# Designing a nanobody against a Poaceae BTB domain-containing protein

The target is a BTB domain-containing protein from the grasses (Poaceae), possibly one domain of it.

Target sequence: MKQKDALRIEIDDMEPAVFEALLHFVYTDSLPDDADNNVAMQHLLVAADRYGLDRLRLLCEAKLCHDIDVPTMDTTLALAEQHHCPHLRGACIGFIASRDVLGAVMETDGFKHLITSCPAIMKEILDKVAAVWSNK

Starting nanobody (both chains are numbered sequentially, without an antibody scheme): QVQLVESGGGLVQPGGSLRLSCVASGFTSSYKYSNWFRQAPGKEREFVAGVEYEGGSTYYADSVKGRFTVSRDDAKNTVYLQMNSLKPEDTGVYYCKREDAETHRILWGQGTQVTVSS

Predicted complex (target, then binder):
Amino acid sequence: MKQKDALRIEIDDMEPAVFEALLHFVYTDSLPDDADNNVAMQHLLVAADRYGLDRLRLLCEAKLCHDIDVPTMDTTLALAEQHHCPHLRGACIGFIASRDVLGAVMETDGFKHLITSCPAIMKEILDKVAAVWSNK
Amino acid sequence: QVQLVESGGGLVQPGGSLRLSCVASGFTSSYKYSNWFRQAPGKEREFVAGVEYEGGSTYYADSVKGRFTVSRDDAKNTVYLQMNSLKPEDTGVYYCKREDAETHRILWGQGTQVTVSS
């Protein structure tokens, strides 16, 4: 019943692009071919998490994993933390811990903000960096 | 529709220089960032360098820092990657990625080949 009840409850609050992607998924079990709007994908992930649409959540996570990038890292990691997306979270931390991008990430405004606003995540990032650099 | 087109790749000897261009065609008023990625055969695509439009911050992968420089010409909707002191390890297809600041759509170019051969 979750899917039917969720659709009744959420339709009035949902952006048209997100609603269309949800309907597409309900009828086809897939994302639309043009699912390249990062914000719509984030909102669809949130809806999928809240309404127990596990396959949709996994599709959204996979799509967002392909969009992990230096300037948006703090936003993506915060989203993954808030919505219990362990694959996306792990991908973000692995991306940050890469020897080749750590310097770049540390210079972004998003990372400077992350250090200030989410100190608990910082220990996990540092543990991963230490593991990567020790060549484990 | 907006498209990103990379150009300026080619064959160059180690120690040489190339300048890549990424031009946005069509109407787009602003971007959040423009990033360069590269992919060597049989390897994963990797981040190279980029610029955030708000504030103008530039950032570089450790392997290219000091050798590569990102710049932009907003009047031409173009981002450049100046590549100096090129090494065989820099060989690959270079891609431009941007995010539209208003729609948040992610845009990728088709790529331009850079070959550094000894």

All structures and binding changes here come from a model's prediction of each variant's interface, and none is measured.

## Step 1

We swap N to S at position 35, in the binder's CDR1. N35 hydrogen-bonds to the target's D69 and packs against its P71.

Predicted binding is much stronger, and this becomes the best design so far. S35 keeps the bond to D69 but leaves P71. Elsewhere, binder Y59 shifts from target P71 and A104 to E107 and T108, and binder I106 reaches target D67. The smaller side chain probably lets the surfaces settle together while preserving the hydrogen bond.

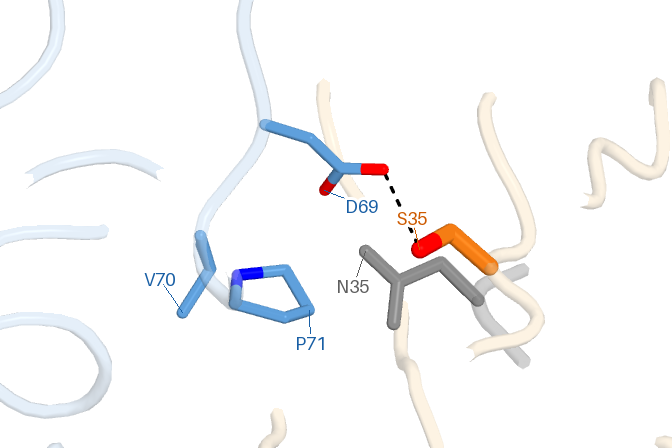
N to S at position 35, with the old side chain gray, the new one orange and target D69, V70 and P71 blue. In every panel, a dashed line is a polar contact in that particular model; the text goes by what most predictions agree on, which may be fewer bonds.

## Step 2

The swap is K to R at position 97, in CDR3. K97 forms a salt bridge with target D69 and a hydrogen bond to the backbone of target D67.

The variant's predicted binding is much weaker, so K97 stays. R97 keeps both interactions and also packs against D69, so the contacts do not explain the loss. Its broader charged group may fit less comfortably.

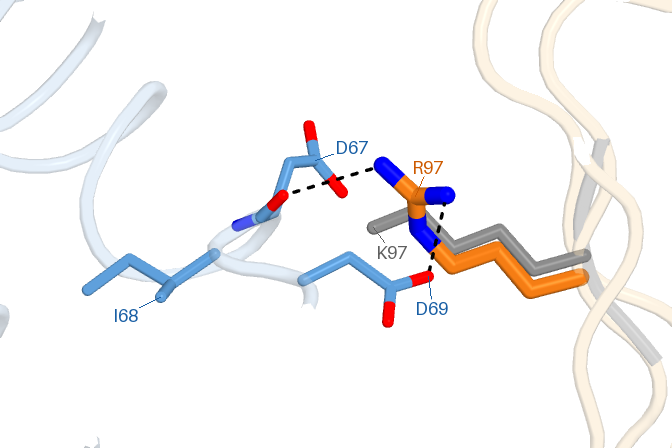
K to R at position 97, near target D67, I68 and D69.

## Step 3

Next comes S to R at position 35, replacing the hydroxyl that bonds to target D69.

Predicted binding becomes far weaker, and S35 is retained. The model cannot place the binder with confidence. A positive charge might suit D69, but arginine is probably too large for this spot.

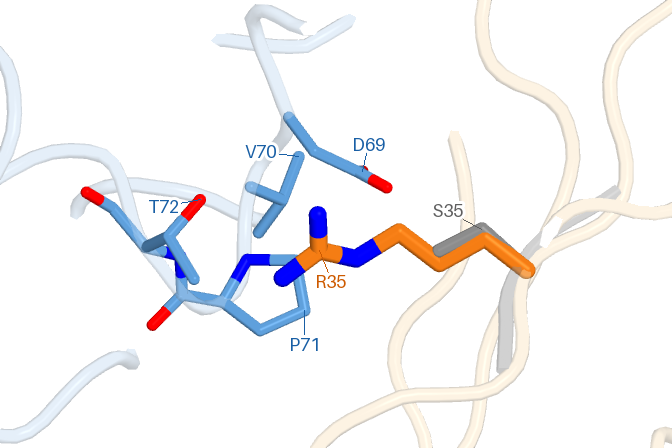
S to R at position 35, overlaid on the earlier pose beside target D69 to T72.

## Step 4

This step combines E to D at position 52 in CDR2 with T to I at position 103 and R to Y at position 105 in CDR3. E52 grazes target P71, T103 makes a backbone hydrogen bond with target N37, and R105 packs and forms a salt bridge with target D36.

Together they give weaker predicted binding and are dropped. D52 has no stable contact, I103 meets target E15, and Y105 lies along target N37 to A40, hydrogen-bonding to N37 and N38. However, binder H104 and I106 lose their backbone bonds to target N38 and D36. The rearranged loop may give up more than it gains, though no single swap can be blamed.

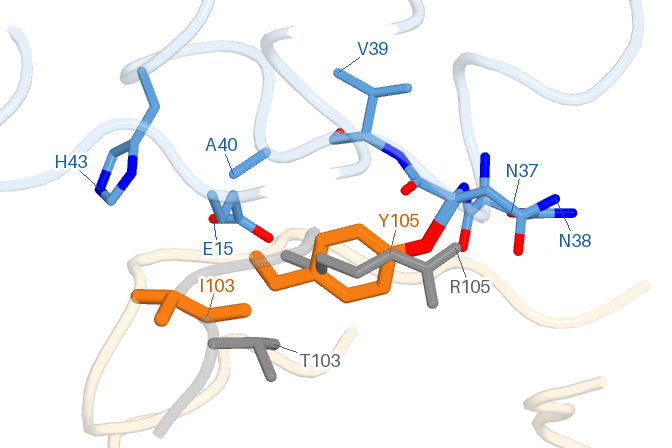
R to Y at position 105 and T to I at position 103, with the old binder overlaid on the new pose near target E15 and N37 to A40.

## Step 5

We try S to N at position 35, E to Q at position 52 and H to N at position 104. S35 bonds to target D69, E52 brushes target P71, and H104 pairs backbones with target N38 while packing against V39.

Much weaker predicted binding follows, and nothing is kept. N35 and N104 preserve those contacts and Q52 packs against P71, but binder K97 loses its bond to target D67, and binder Y59 slips from target E107 back to P71. Given step 1, the return of N35 is a plausible cause.

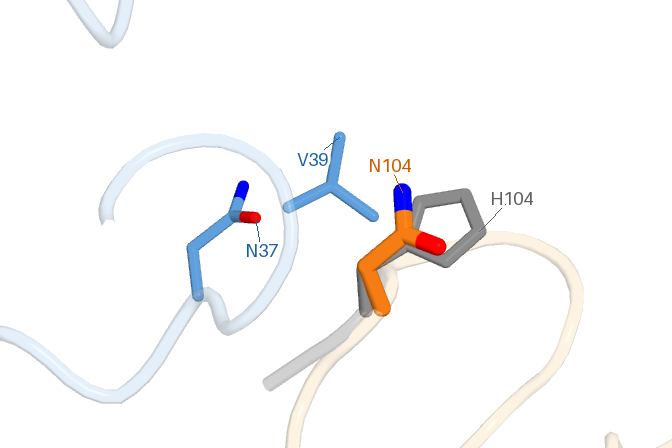
H to N at position 104, beside target N37 and V39.

## Step 6

Here the swap is K to Q at position 97, whose amine links target D69 and the D67 backbone.

Predicted binding is far weaker, leaving K97 in place. No reliable pose emerges. Glutamine can donate hydrogen bonds but cannot form a salt bridge. Taken with step 2, this suggests that both lysine's charge and its shape matter.

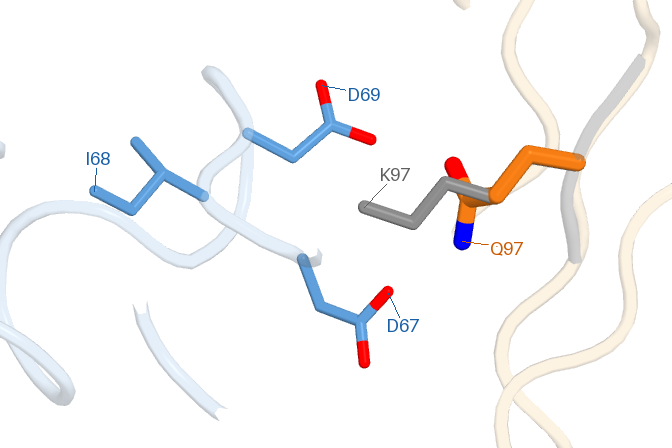
K to Q at position 97, overlaid on the earlier pose near target D67 to D69.

## Step 7

We swap S to D at position 35, the hydrogen-bond partner of target D69.

The prediction is for much weaker binding, so the swap is discarded. The binder's placement becomes uncertain, probably because a negative charge now faces D69 where a donor used to be.

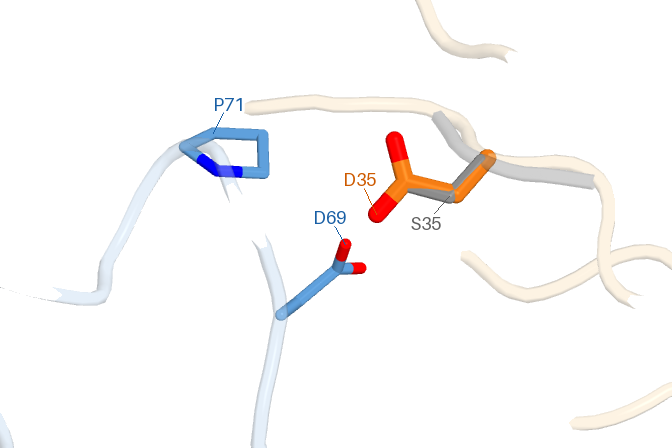
S to D at position 35, overlaid on the earlier pose beside target D69 and P71.

## Step 8

Neighbors in CDR3 change together: H to D at position 104, R to L at position 105 and I to T at position 106. H104 contacts target N38 and V39, and R105 forms a salt bridge with target D36. I106 pairs backbones with D36 and packs against target N38 and D67.

Predicted binding is stronger, and all three swaps enter the best design so far. D104 hydrogen-bonds to and packs against target H43, while L105 rests on target N37, N38 and V39. T106 only skims D36 and D67, and binder T103 loses its bond to N37. The new polar pairing and leucine's nonpolar packing may outweigh the lost bonds, but the credit belongs to the set.

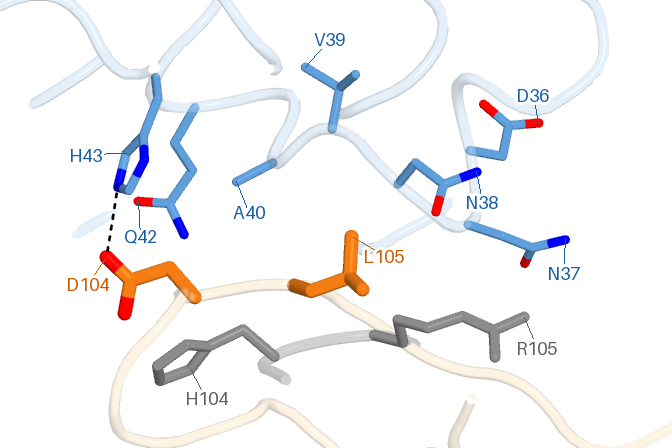
R to L at position 105 and H to D at position 104, near target D36 to A40, Q42 and H43.

## Step 9

The swaps are Y to H at position 33 in CDR1, K to T at position 97 and L to N at position 105. Y33 packs against target D69, P71 and T72, K97 holds target D67 and D69, and L105 covers target N37 to V39.

This combination has much weaker predicted binding and is set aside. The model finds no convincing pose. Losing lysine's charge could be enough, as step 6 suggests, though the other swaps may contribute.

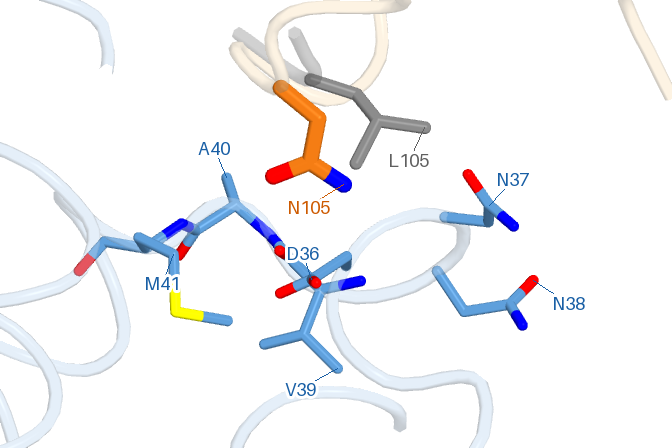
L to N at position 105, overlaid on the earlier pose near target D36 to M41.

## Step 10

Now we take Y to F at position 33, S to N at position 35 and L to D at position 105. Y33 and S35 meet the target's loop around D69, and L105 lies against target N37 to V39.

Predicted binding turns out far weaker, and none carries forward. There is no dependable pose to inspect. N35 is already suspect, and D105 would bring a negative charge near target D36.

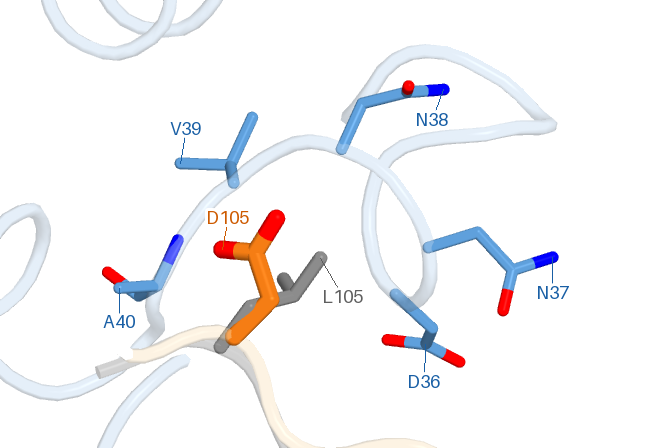
L to D at position 105, overlaid on the earlier pose near target D36 to A40.

## Step 11

We combine S to H at position 35, T to V at position 58 in CDR2 and K to Y at position 97. S35 and K97 both engage target D69, K97 also bonds to target D67, and T58 lightly touches target E107.

With predicted binding much weaker, the set is dropped. The complex is no longer confidently modelled. Rings replacing both polar partners of D69 probably crowd the site, and the salt bridge is no longer possible.

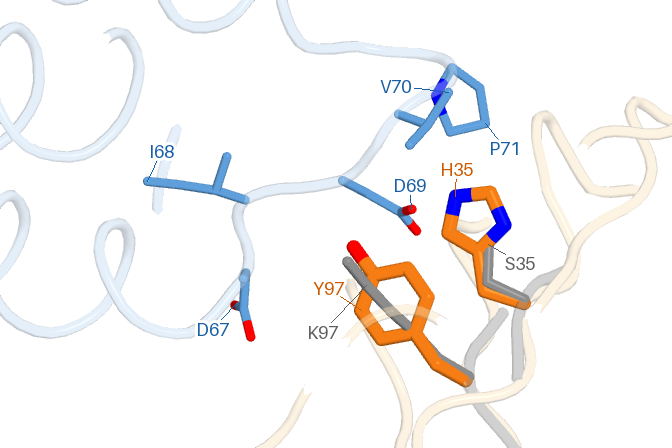
K to Y at position 97 and S to H at position 35, overlaid on the earlier pose near target D67 to P71.

## Step 12

The swap is S to V at position 35, again at the hydrogen bond to target D69.

Far weaker binding is predicted, so S35 remains. The model settles on no clear pose. Valine is fairly small, but it is branched and has no hydroxyl, so it likely leaves D69 facing a group that cannot bond to it.

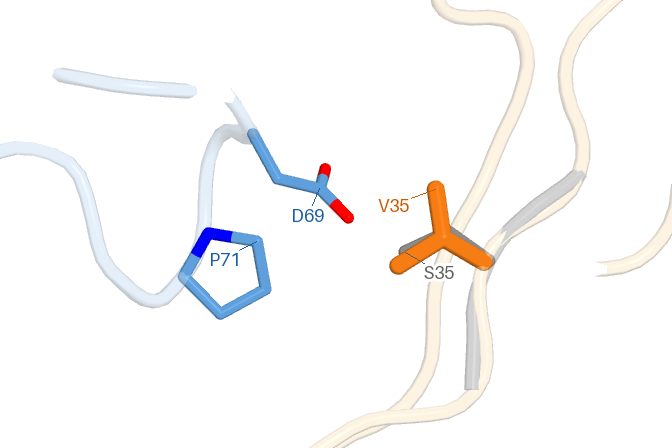
S to V at position 35, overlaid on the earlier pose beside target D69 and P71.

## Step 13

This step makes Y to F at position 33, S to N at position 35 and D to E at position 104. Y33 packs against target D69, P71 and T72, S35 bonds to D69, and D104 bonds to target H43.

Predicted binding is much weaker, and the swaps are left behind. The pose is uncertain. Because N35 is present, we cannot tell whether F33 or the longer E104 would be tolerated alone.

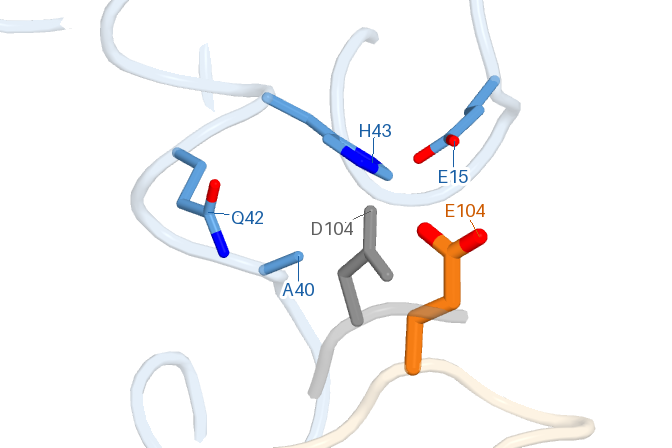
D to E at position 104, overlaid on the earlier pose near target E15, A40, Q42 and H43.

## Step 14

We try S to N at position 35 with the CDR3 swaps E to Q at position 99 and L to R at position 105. S35 bonds to target D69, E99 bonds to target Q42, and L105 packs along target N37 to V39.

The result is far weaker predicted binding, and the best design so far stands. No trustworthy pose is found. N35 and R105 both sat in the starting interface, so their effect may depend on the surrounding residues, or Q99 may contribute.

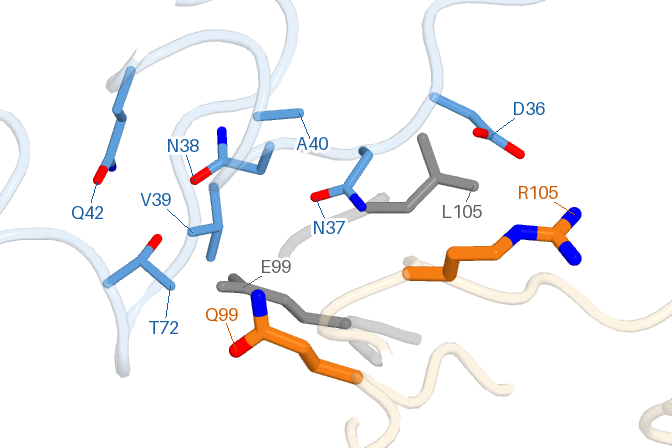
L to R at position 105 and E to Q at position 99, near target D36 to A40, Q42 and T72.

## Step 15

The swaps are Y to H at position 33, E to K at position 52 and Y to V at position 59 in CDR2. Y33 covers target D69, P71 and T72, E52 just reaches P71, and Y59 packs against target V70, E107 and T108.

Predicted binding comes out much weaker, so none is adopted. The binder lacks a well-defined placement. Shrinking both tyrosines plausibly removes useful packing, though the charge reversal at position 52 cannot be separated from that.

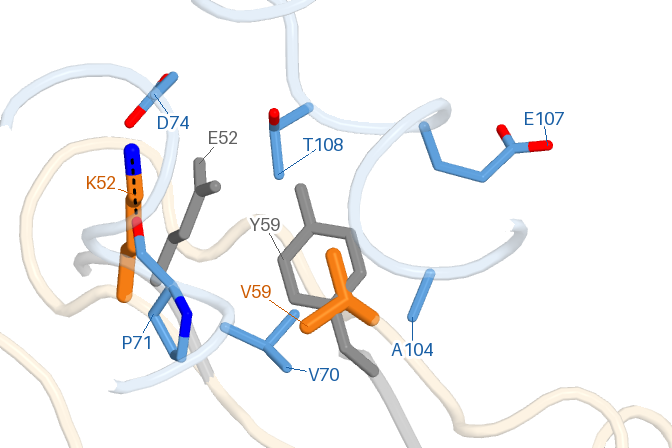
Y to V at position 59 and E to K at position 52, near target V70, P71, D74, A104, E107 and T108.

## Step 16

We swap E to N at position 99, where E99 hydrogen-bonds to target Q42.

Predicted binding is essentially unchanged, and E99 stays. The shorter N99 makes only glancing contact with Q42, which suggests that this hydrogen bond contributes little.

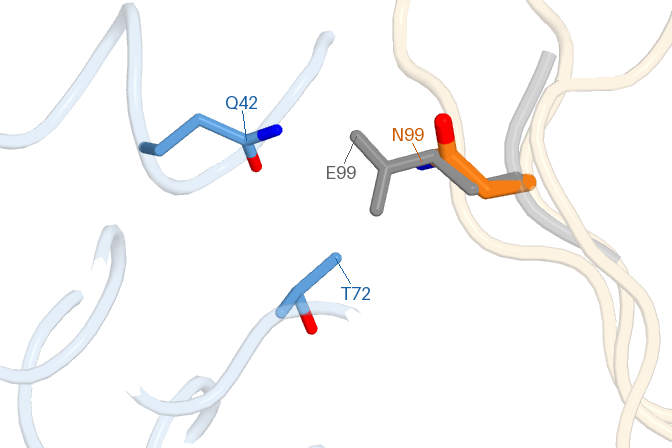
E to N at position 99, near target Q42 and T72.

## What the target wants from a binder

The overall best is the step 8 design, carrying S35, D104, L105 and T106. Its interface is confidently modelled, and its predicted binding is much stronger than at the start.

Final sequence: QVQLVESGGGLVQPGGSLRLSCVASGFTSSYKYSSWFRQAPGKEREFVAGVEYEGGSTYYADSVKGRFTVSRDDAKNTVYLQMNSLKPEDTGVYYCKREDAETDLTLWGQGTQVTVSS

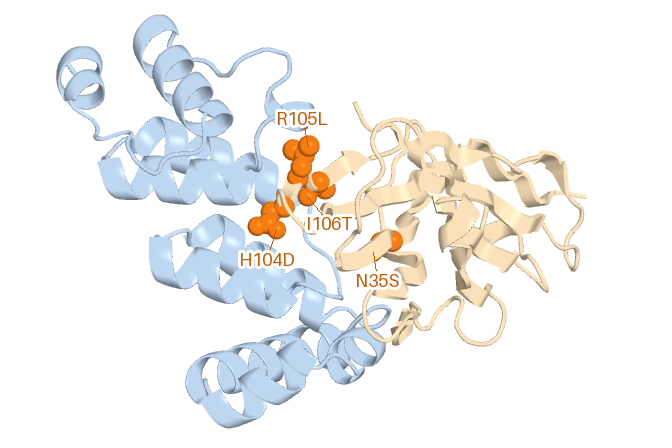
The final complex, with the target pale blue, the binder pale orange and side chains that differ from the start as orange spheres.

Above all, the predictions favor a precise fit around target D69: a small hydrogen-bond donor, serine, at binder position 35, and lysine at position 97 to supply the salt bridge and reach the D67 backbone. They argue against larger, acidic or nonpolar residues at 35, and against arginine or glutamine at 97.

Binder aromatics Y33, F37, F47 and Y59 pack along target D69 to T72, and framework D62 and S63 hydrogen-bond to target D100. These are reasonable to keep, although none is tested alone.

In CDR3, the predictions favor D104, L105 and T106 as a set, with an acidic group facing target H43 and a nonpolar side chain on target N37 to V39. Position 99 appears more forgiving, accepting either glutamate or asparagine.